# Mutations at a nanobody's interface

The target is Activator of Hsp90 ATPase homologue 1/2-like C-terminal domain-containing protein.

Target sequence: MSDPVAFDFAVDKAARTVTITREFDADLSLVWDAFTKAELLDQWLPPHPMTAKTKYQDFQVGGKRFYAMVSPAGEERWALQEYTAITPKTNFVLYNAFADKDENAELPGSEWNYTFSEQNGTTTVRISVYNESFERMERILEGFTTGMKMSLGNLDNLLTTLSGR

Starting nanobody, numbered sequentially rather than by an antibody scheme: QVQLQESGGGLVQAGGSLRLSCAASGTTVSDNYMGWYRQAPGKERELVAGIDRKGVTYYADSVKSRFTISRDNAKNTVYLQMNSLKPEDTAVYYCAADRKPGRFYEYWGQGTQVTVSS

In silico complex, binder last:
Amino acid sequence: MSDPVAFDFAVDKAARTVTITREFDADLSLVWDAFTKAELLDQWLPPHPMTAKTKYQDFQVGGKRFYAMVSPAGEERWALQEYTAITPKTNFVLYNAFADKDENAELPGSEWNYTFSEQNGTTTVRISVYNESFERMERILEGFTTGMKMSLGNLDNLLTTLSGR
Amino acid sequence: QVQLQESGGGLVQAGGSLRLSCAASGTTVSDNYMGWYRQAPGKERELVAGIDRKGVTYYADSVKSRFTISRDNAKNTVYLQMNSLKPEDTAVYYCAADRKPGRFYEYWGQGTQVTVSS
């Protein structure tokens, strides 16, 4: 039996892009908030047993989000994201790179393009990840797919709680 | 070149025990976040147990108190001791490793089949 939740994962090697499409049974505004507000991101983004903490977020073009994934032992893995395009409740683009605690980025990073649409109370999010170092992305594709499914499943649970659905 | 090789799977009766092994080469298990995942036919792959670089362990609720993850640094091997096995534990078990805490495991083994008969 195929997964009834619409989760689609596509690889385009020529474009160096991985695209994820996921449907959520929640209103567009709530899903948008879940992807753009640090207090919501920190709740769903980390796959168990990781936790997340956002040190700061400036959600505007040219603004940054600086956050860490934190292991149960307290080890931190920081990431630095810079927003490069924002069209409210429709689309945003960011450049993502791992970083140290002093915000020194580990380059190259990747470009993440998020697109939101709504039909009949269901919100679809399309996430396109472009990576200049696509060879590394290919090597970790299975882990990437597994991790994204776990995180987006956490989001599905969070949205159910927040919407009362 | 990093490689992970699982072993120890097989057929076992409900209530029985198995120990899975994951032998690593090209990396040191104590330098990695090591995890066991499983995938039953038609199901999503799920985390079973993990051990971080400092030796802190964590378990899925469905296996807590029945399964124990451990590692032997001298043998460069991670183990999953599975006790009180149930038919719902039937799956392919995968070892995974990642040098960095994060959402994605960098290295995966080929898997070993565990089948629990009633």

All structures and effects on binding described here are computed predictions, not laboratory measurements.

1. Would you expect Asp52Glu, in CDR2, to help the nanobody engage its target? Prediction: yes, it should help. Asp52 only grazes target Ser71, Pro72 and Ala73. Glu52 rests against the latter two and hydrogen-bonds to Ser71 and the Ala73 backbone, probably because its extra methylene supplies the reach. This variant becomes the parent.

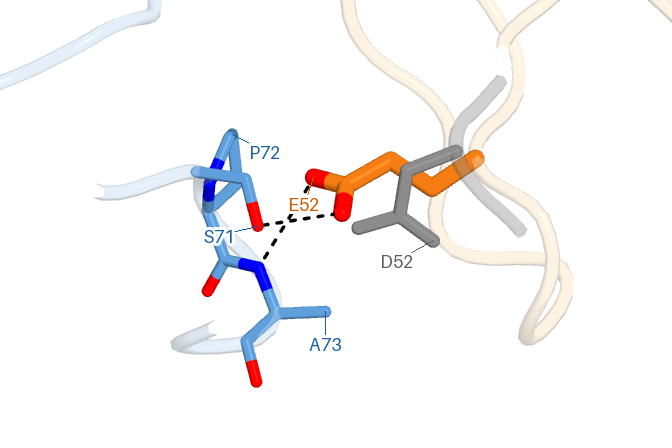
Asp52Glu, with the old side chain in gray, the new one in orange, and target Ser71, Pro72 and Ala73 in blue. Only one of the repeated predictions is pictured each time, with dashes for its possible hydrogen bonds; only those that persist from model to model count as bonds in the text.

2. Does Phe104Leu, in CDR3, do anything to binding? Prediction: yes, it weakens it greatly. Phe104 lies against target Gly143, Phe144, Gly147 and Met148, whereas leucine keeps only Phe144. The glycines leave a flat patch on this helix, which a broad ring likely covers better than a branched chain. The parent stays.

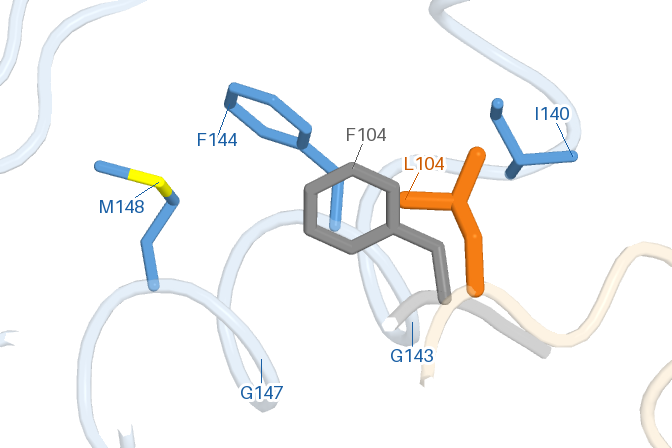
Phe104Leu beside target Ile140, Gly143, Phe144, Gly147 and Met148.

3. Will the target be bound less tightly after Tyr107Asp, in CDR3? Prediction: yes, far less tightly. Tyr107 only brushes target Arg139. The variant cannot be placed reliably on the target, so its contacts offer no explanation, and it is dropped.

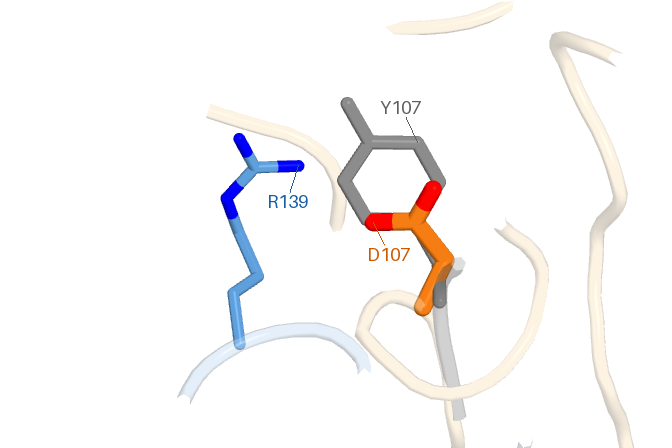
Tyr107Asp, laid onto the parent's pose, near target Arg139.

4. Can you tell how binding shifts, if at all, with Tyr105Met in CDR3? Prediction: it shifts upward. Both side chains merely skim target Gly143, though binder Leu47 gains contact with target Pro49. The contacts at position 105 do not explain the gain, which may be indirect. Met105 joins the parent.

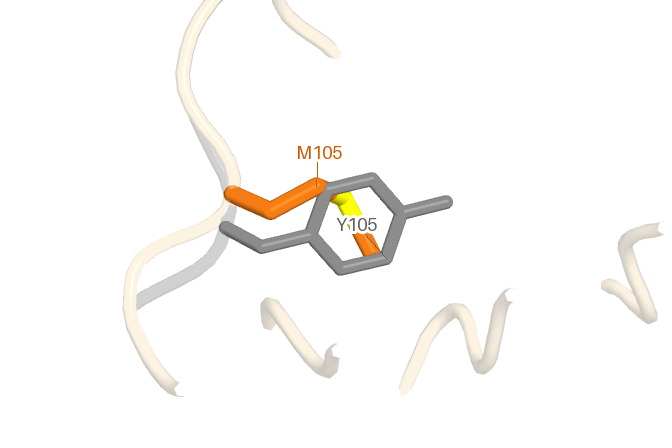
Tyr105Met, with no target residue close enough to draw.

5. Should Tyr107Asp help engagement with Met105 in place? Prediction: no, it should hinder it severely. Tyrosine here leans on target Arg139, while aspartate finds no lasting partner. Binder Glu106 also loses its salt bridge to Arg139, and binder Pro101 leaves target Glu76. An acid near an arginine does not guarantee pairing, and Tyr107 stays.

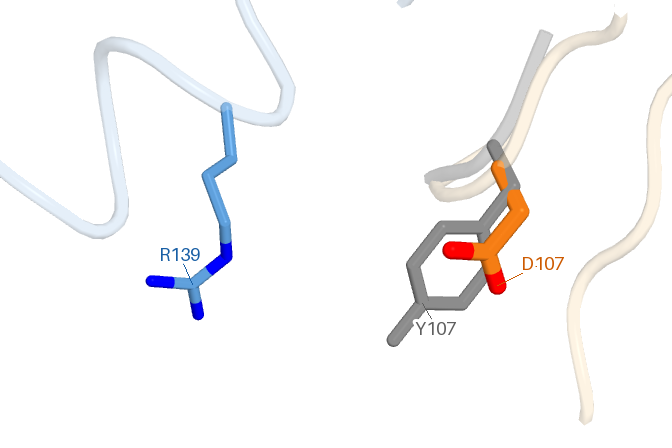
Tyr107Asp near target Arg139.

6. Does Phe104Tyr affect binding at all? Prediction: yes, it weakens it. Tyrosine touches the same four target helix residues as phenylalanine, so lost contacts are not the explanation. Its hydroxyl may be costly to bury in this nonpolar patch. The parent keeps Phe104.

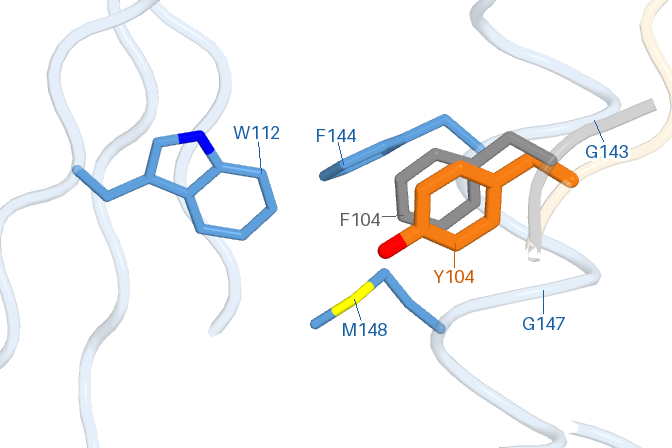
Phe104Tyr among target Trp112, Gly143, Phe144, Gly147 and Met148.

7. Is the target held less tightly after Glu52Asp? Prediction: yes, less tightly. The shorter acid gives up the hydrogen bonds to target Ser71 and Ala73. Binder Tyr58 trades target Pro72 for packing and a hydrogen bond with target His48, apparently without making up the difference. Glu52 remains.

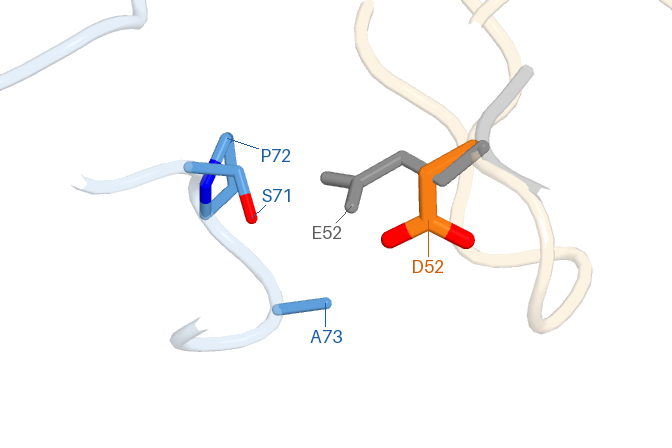
Glu52Asp beside target Ser71, Pro72 and Ala73.

8. How does binding shift, if at all, with Phe104Leu in the current parent? Prediction: it shifts sharply downward. Of the ring's target partners, leucine now retains only Gly143. Binder Leu47 and Pro101 also part from target Pro49 and Glu76, respectively. Leucine again seems too small to cover the helix and is discarded.

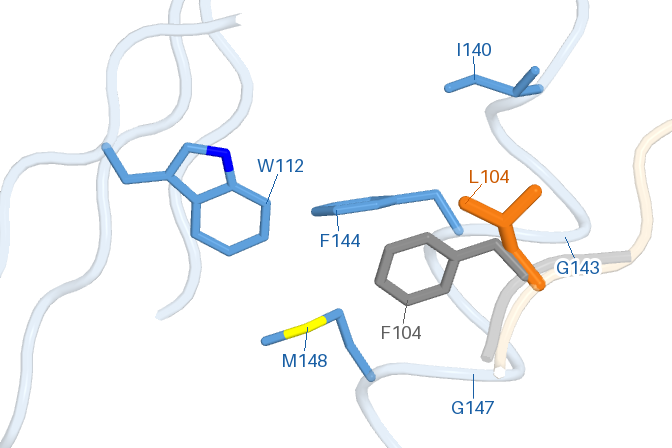
Phe104Leu with target Trp112, Ile140, Gly143, Phe144, Gly147 and Met148.

9. Would you expect Tyr59Arg, in CDR2, to aid engagement? Prediction: no, engagement seems unaffected. Tyrosine hardly reaches target His48, and arginine makes no consistent contact, suggesting a peripheral position. Binder Tyr58 moves from target Pro72 to His48, and binder Arg45 adds packing against target Glu142, without net benefit. The parent is unchanged.

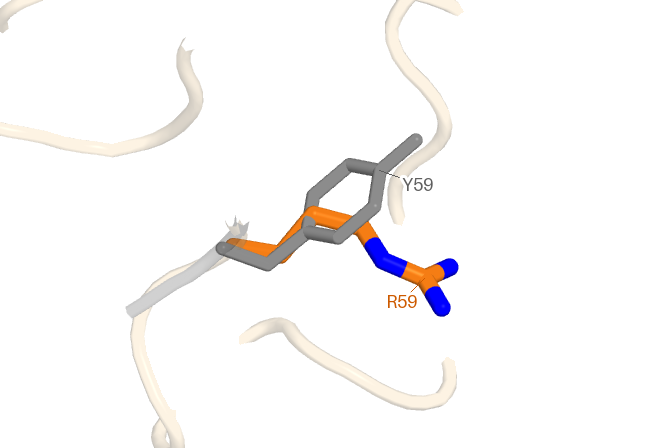
Tyr59Arg, with no target residue near enough to show.

10. Does Gly102Lys, in CDR3, change binding? Prediction: yes, it weakens it greatly. Glycine sits at the edge of contact with target Pro47, Met50 and Met69. A long cation might be crowded here or repelled by target Arg77, but the variant has no dependable pose to support either idea. Gly102 stays.

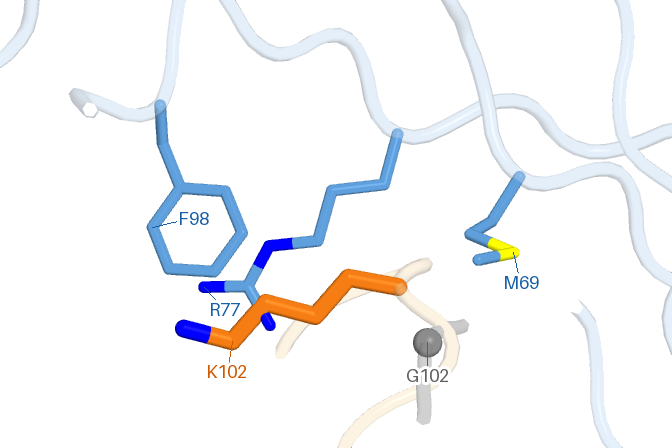
Gly102Lys, laid onto the parent's pose, near target Met69, Arg77 and Phe98.

11. Will the grip on the target loosen after Tyr107Lys? Prediction: yes, by a lot. A ring resting against target Arg139 gives way to a positive charge close to it, so repulsion probably contributes. Binder Pro101 also loses target Glu76. Since aspartate fares badly too, losing the ring may be the shared cause. The mutation is dropped.

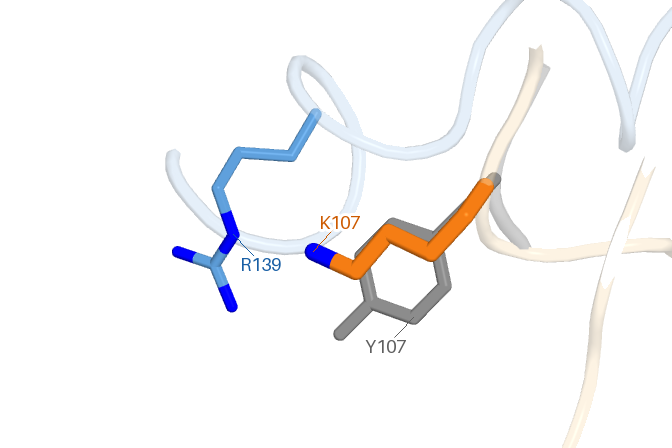
Tyr107Lys beside target Arg139.

12. Can you say which way binding moves, if any, with Glu52Trp? Prediction: downward. Tryptophan spreads over target Pro49, Ser71, Pro72 and Ala73 but lacks glutamate's hydrogen bonds, and binder Tyr58 loses Pro72. Together with the aspartate result, this suggests that those bonds matter more than bulk. The parent keeps Glu52.

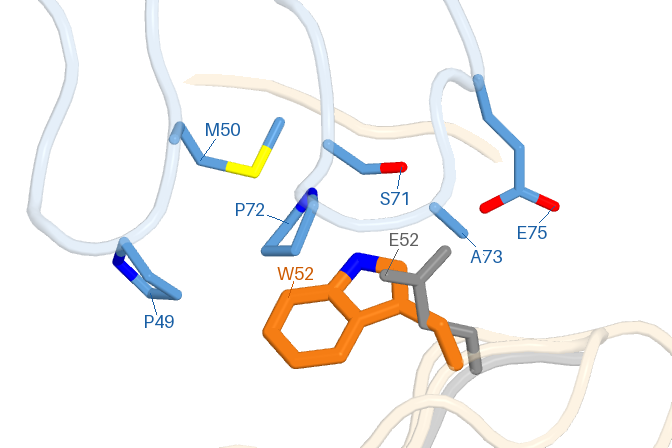
Glu52Trp among target Pro49, Met50, Ser71, Pro72, Ala73 and Glu75.

13. Would you expect Tyr58Trp, in CDR2, to help engagement? Prediction: yes, it should help. Tyrosine contacts target Pro49 and Pro72, while tryptophan settles against His48 and Pro49. The larger indole plausibly offers these neighboring loop rings a better surface. Trp58 enters the parent.

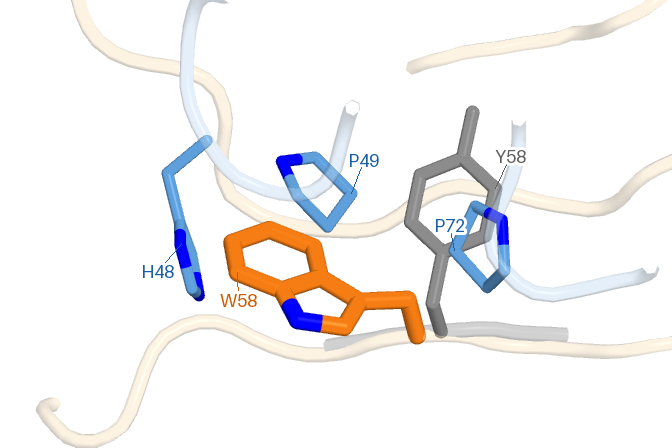
Tyr58Trp beside target His48, Pro49 and Pro72.

14. Does Arg103Ser, in CDR3, do anything to binding? Prediction: yes, it weakens it. Arginine lies along target Leu45, Pro47 and Met69, probably using its long chain as a packing surface. Serine only grazes target Pro47, Met69 and Gly147, and a new contact between binder Tyr37 and target Met150 does not appear to compensate. Arg103 remains.

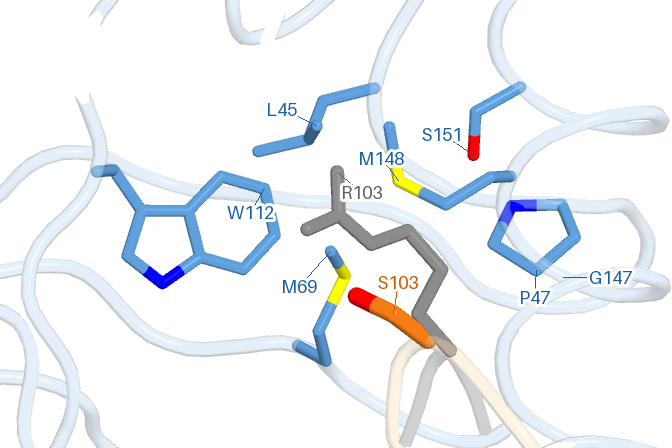
Arg103Ser amid target residues including Leu45, Pro47, Met69 and Gly147.

15. Will the target be bound less tightly after Tyr107Phe? Prediction: no, about equally tightly. Tyrosine only brushes target Arg139 in this parent, and phenylalanine has no persistent contact. The hydroxyl thus seems dispensable, and the ring may serve mainly to support the shape of CDR3. The parent stands.

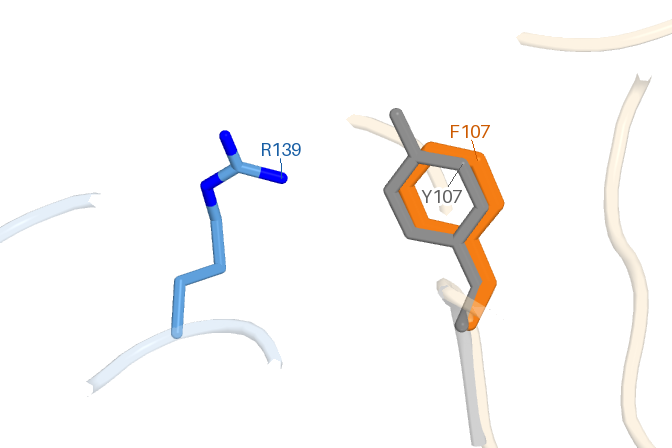
Tyr107Phe near target Arg139.

16. How does binding shift, if at all, with Gly102Asp? Prediction: it does not shift appreciably. Glycine's faint contacts with target Pro47, Met50 and Met69 give way to packing against target Phe98. A side chain can therefore fit, which suggests that lysine's difficulty is its length or positive charge. The parent keeps glycine.

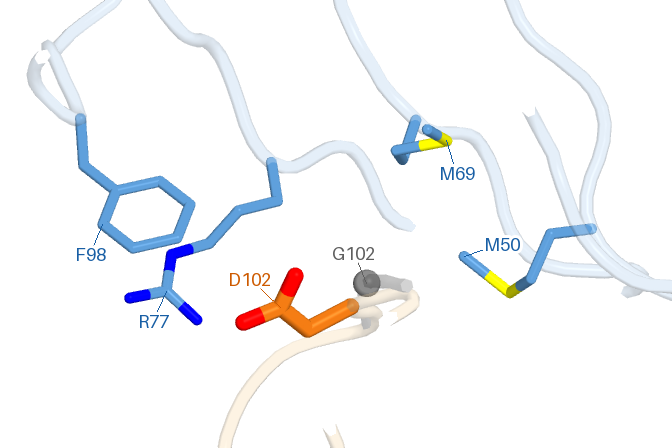
Gly102Asp among target Met50, Met69, Arg77 and Phe98.

17. Should Lys100Tyr, in CDR3, help the nanobody engage? Prediction: no, engagement seems unaffected. Both side chains rest against target Arg77, so either a long chain or a ring appears adequate. The mutation is not carried forward.

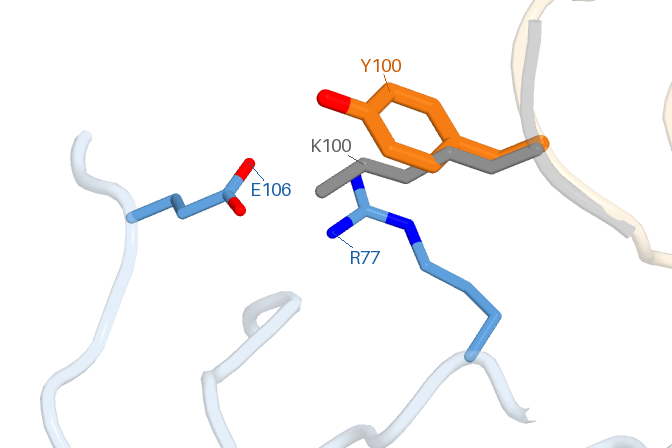
Lys100Tyr beside target Arg77 and target Glu106.

The best design combines Asp52Glu, Tyr58Trp and Tyr105Met. Its interface is modelled confidently, and it is predicted to bind far better than the starting nanobody.

Final sequence: QVQLQESGGGLVQAGGSLRLSCAASGTTVSDNYMGWYRQAPGKERELVAGIERKGVTWYADSVKSRFTISRDNAKNTVYLQMNSLKPEDTAVYYCAADRKPGRFMEYWGQGTQVTVSS

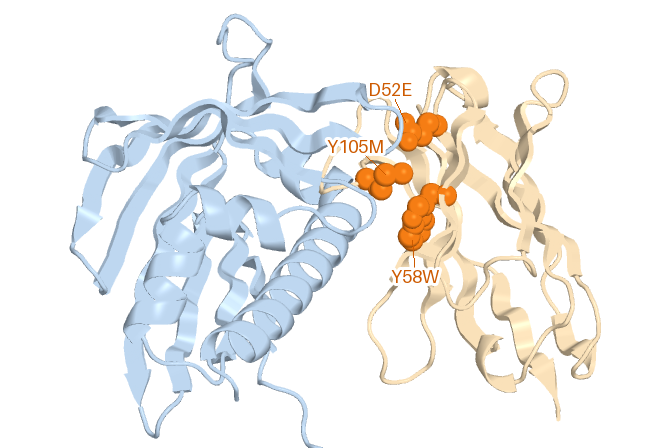
The final complex, with the target in pale blue, the binder in pale orange and the mutated side chains as orange spheres.

What does this target want from a binder? In CDR3, the predictions favor phenylalanine at 104 against the target helix around Gly143 and Gly147, and a long side chain such as arginine at 103 along target Leu45, Pro47 and Met69. They also favor an aromatic ring at 107 and methionine over tyrosine at 105, though neither makes much direct contact. In CDR2, they favor glutamate at 52 to hydrogen-bond with target Ser71 and Ala73, and tryptophan at 58 against target His48 and Pro49. Around these, binder Glu44, Arg45, Arg53 and Glu106 form modelled salt bridges with target Lys149, Glu142, Glu75 and Arg139, respectively, although no variant mutates them.

The predictions disfavor leucine or tyrosine at binder position 104, serine at 103, aspartate or lysine at 107, lysine at 102, and aspartate or tryptophan at 52. Positions 59 and 100 look more permissive, on the evidence of one mutation each.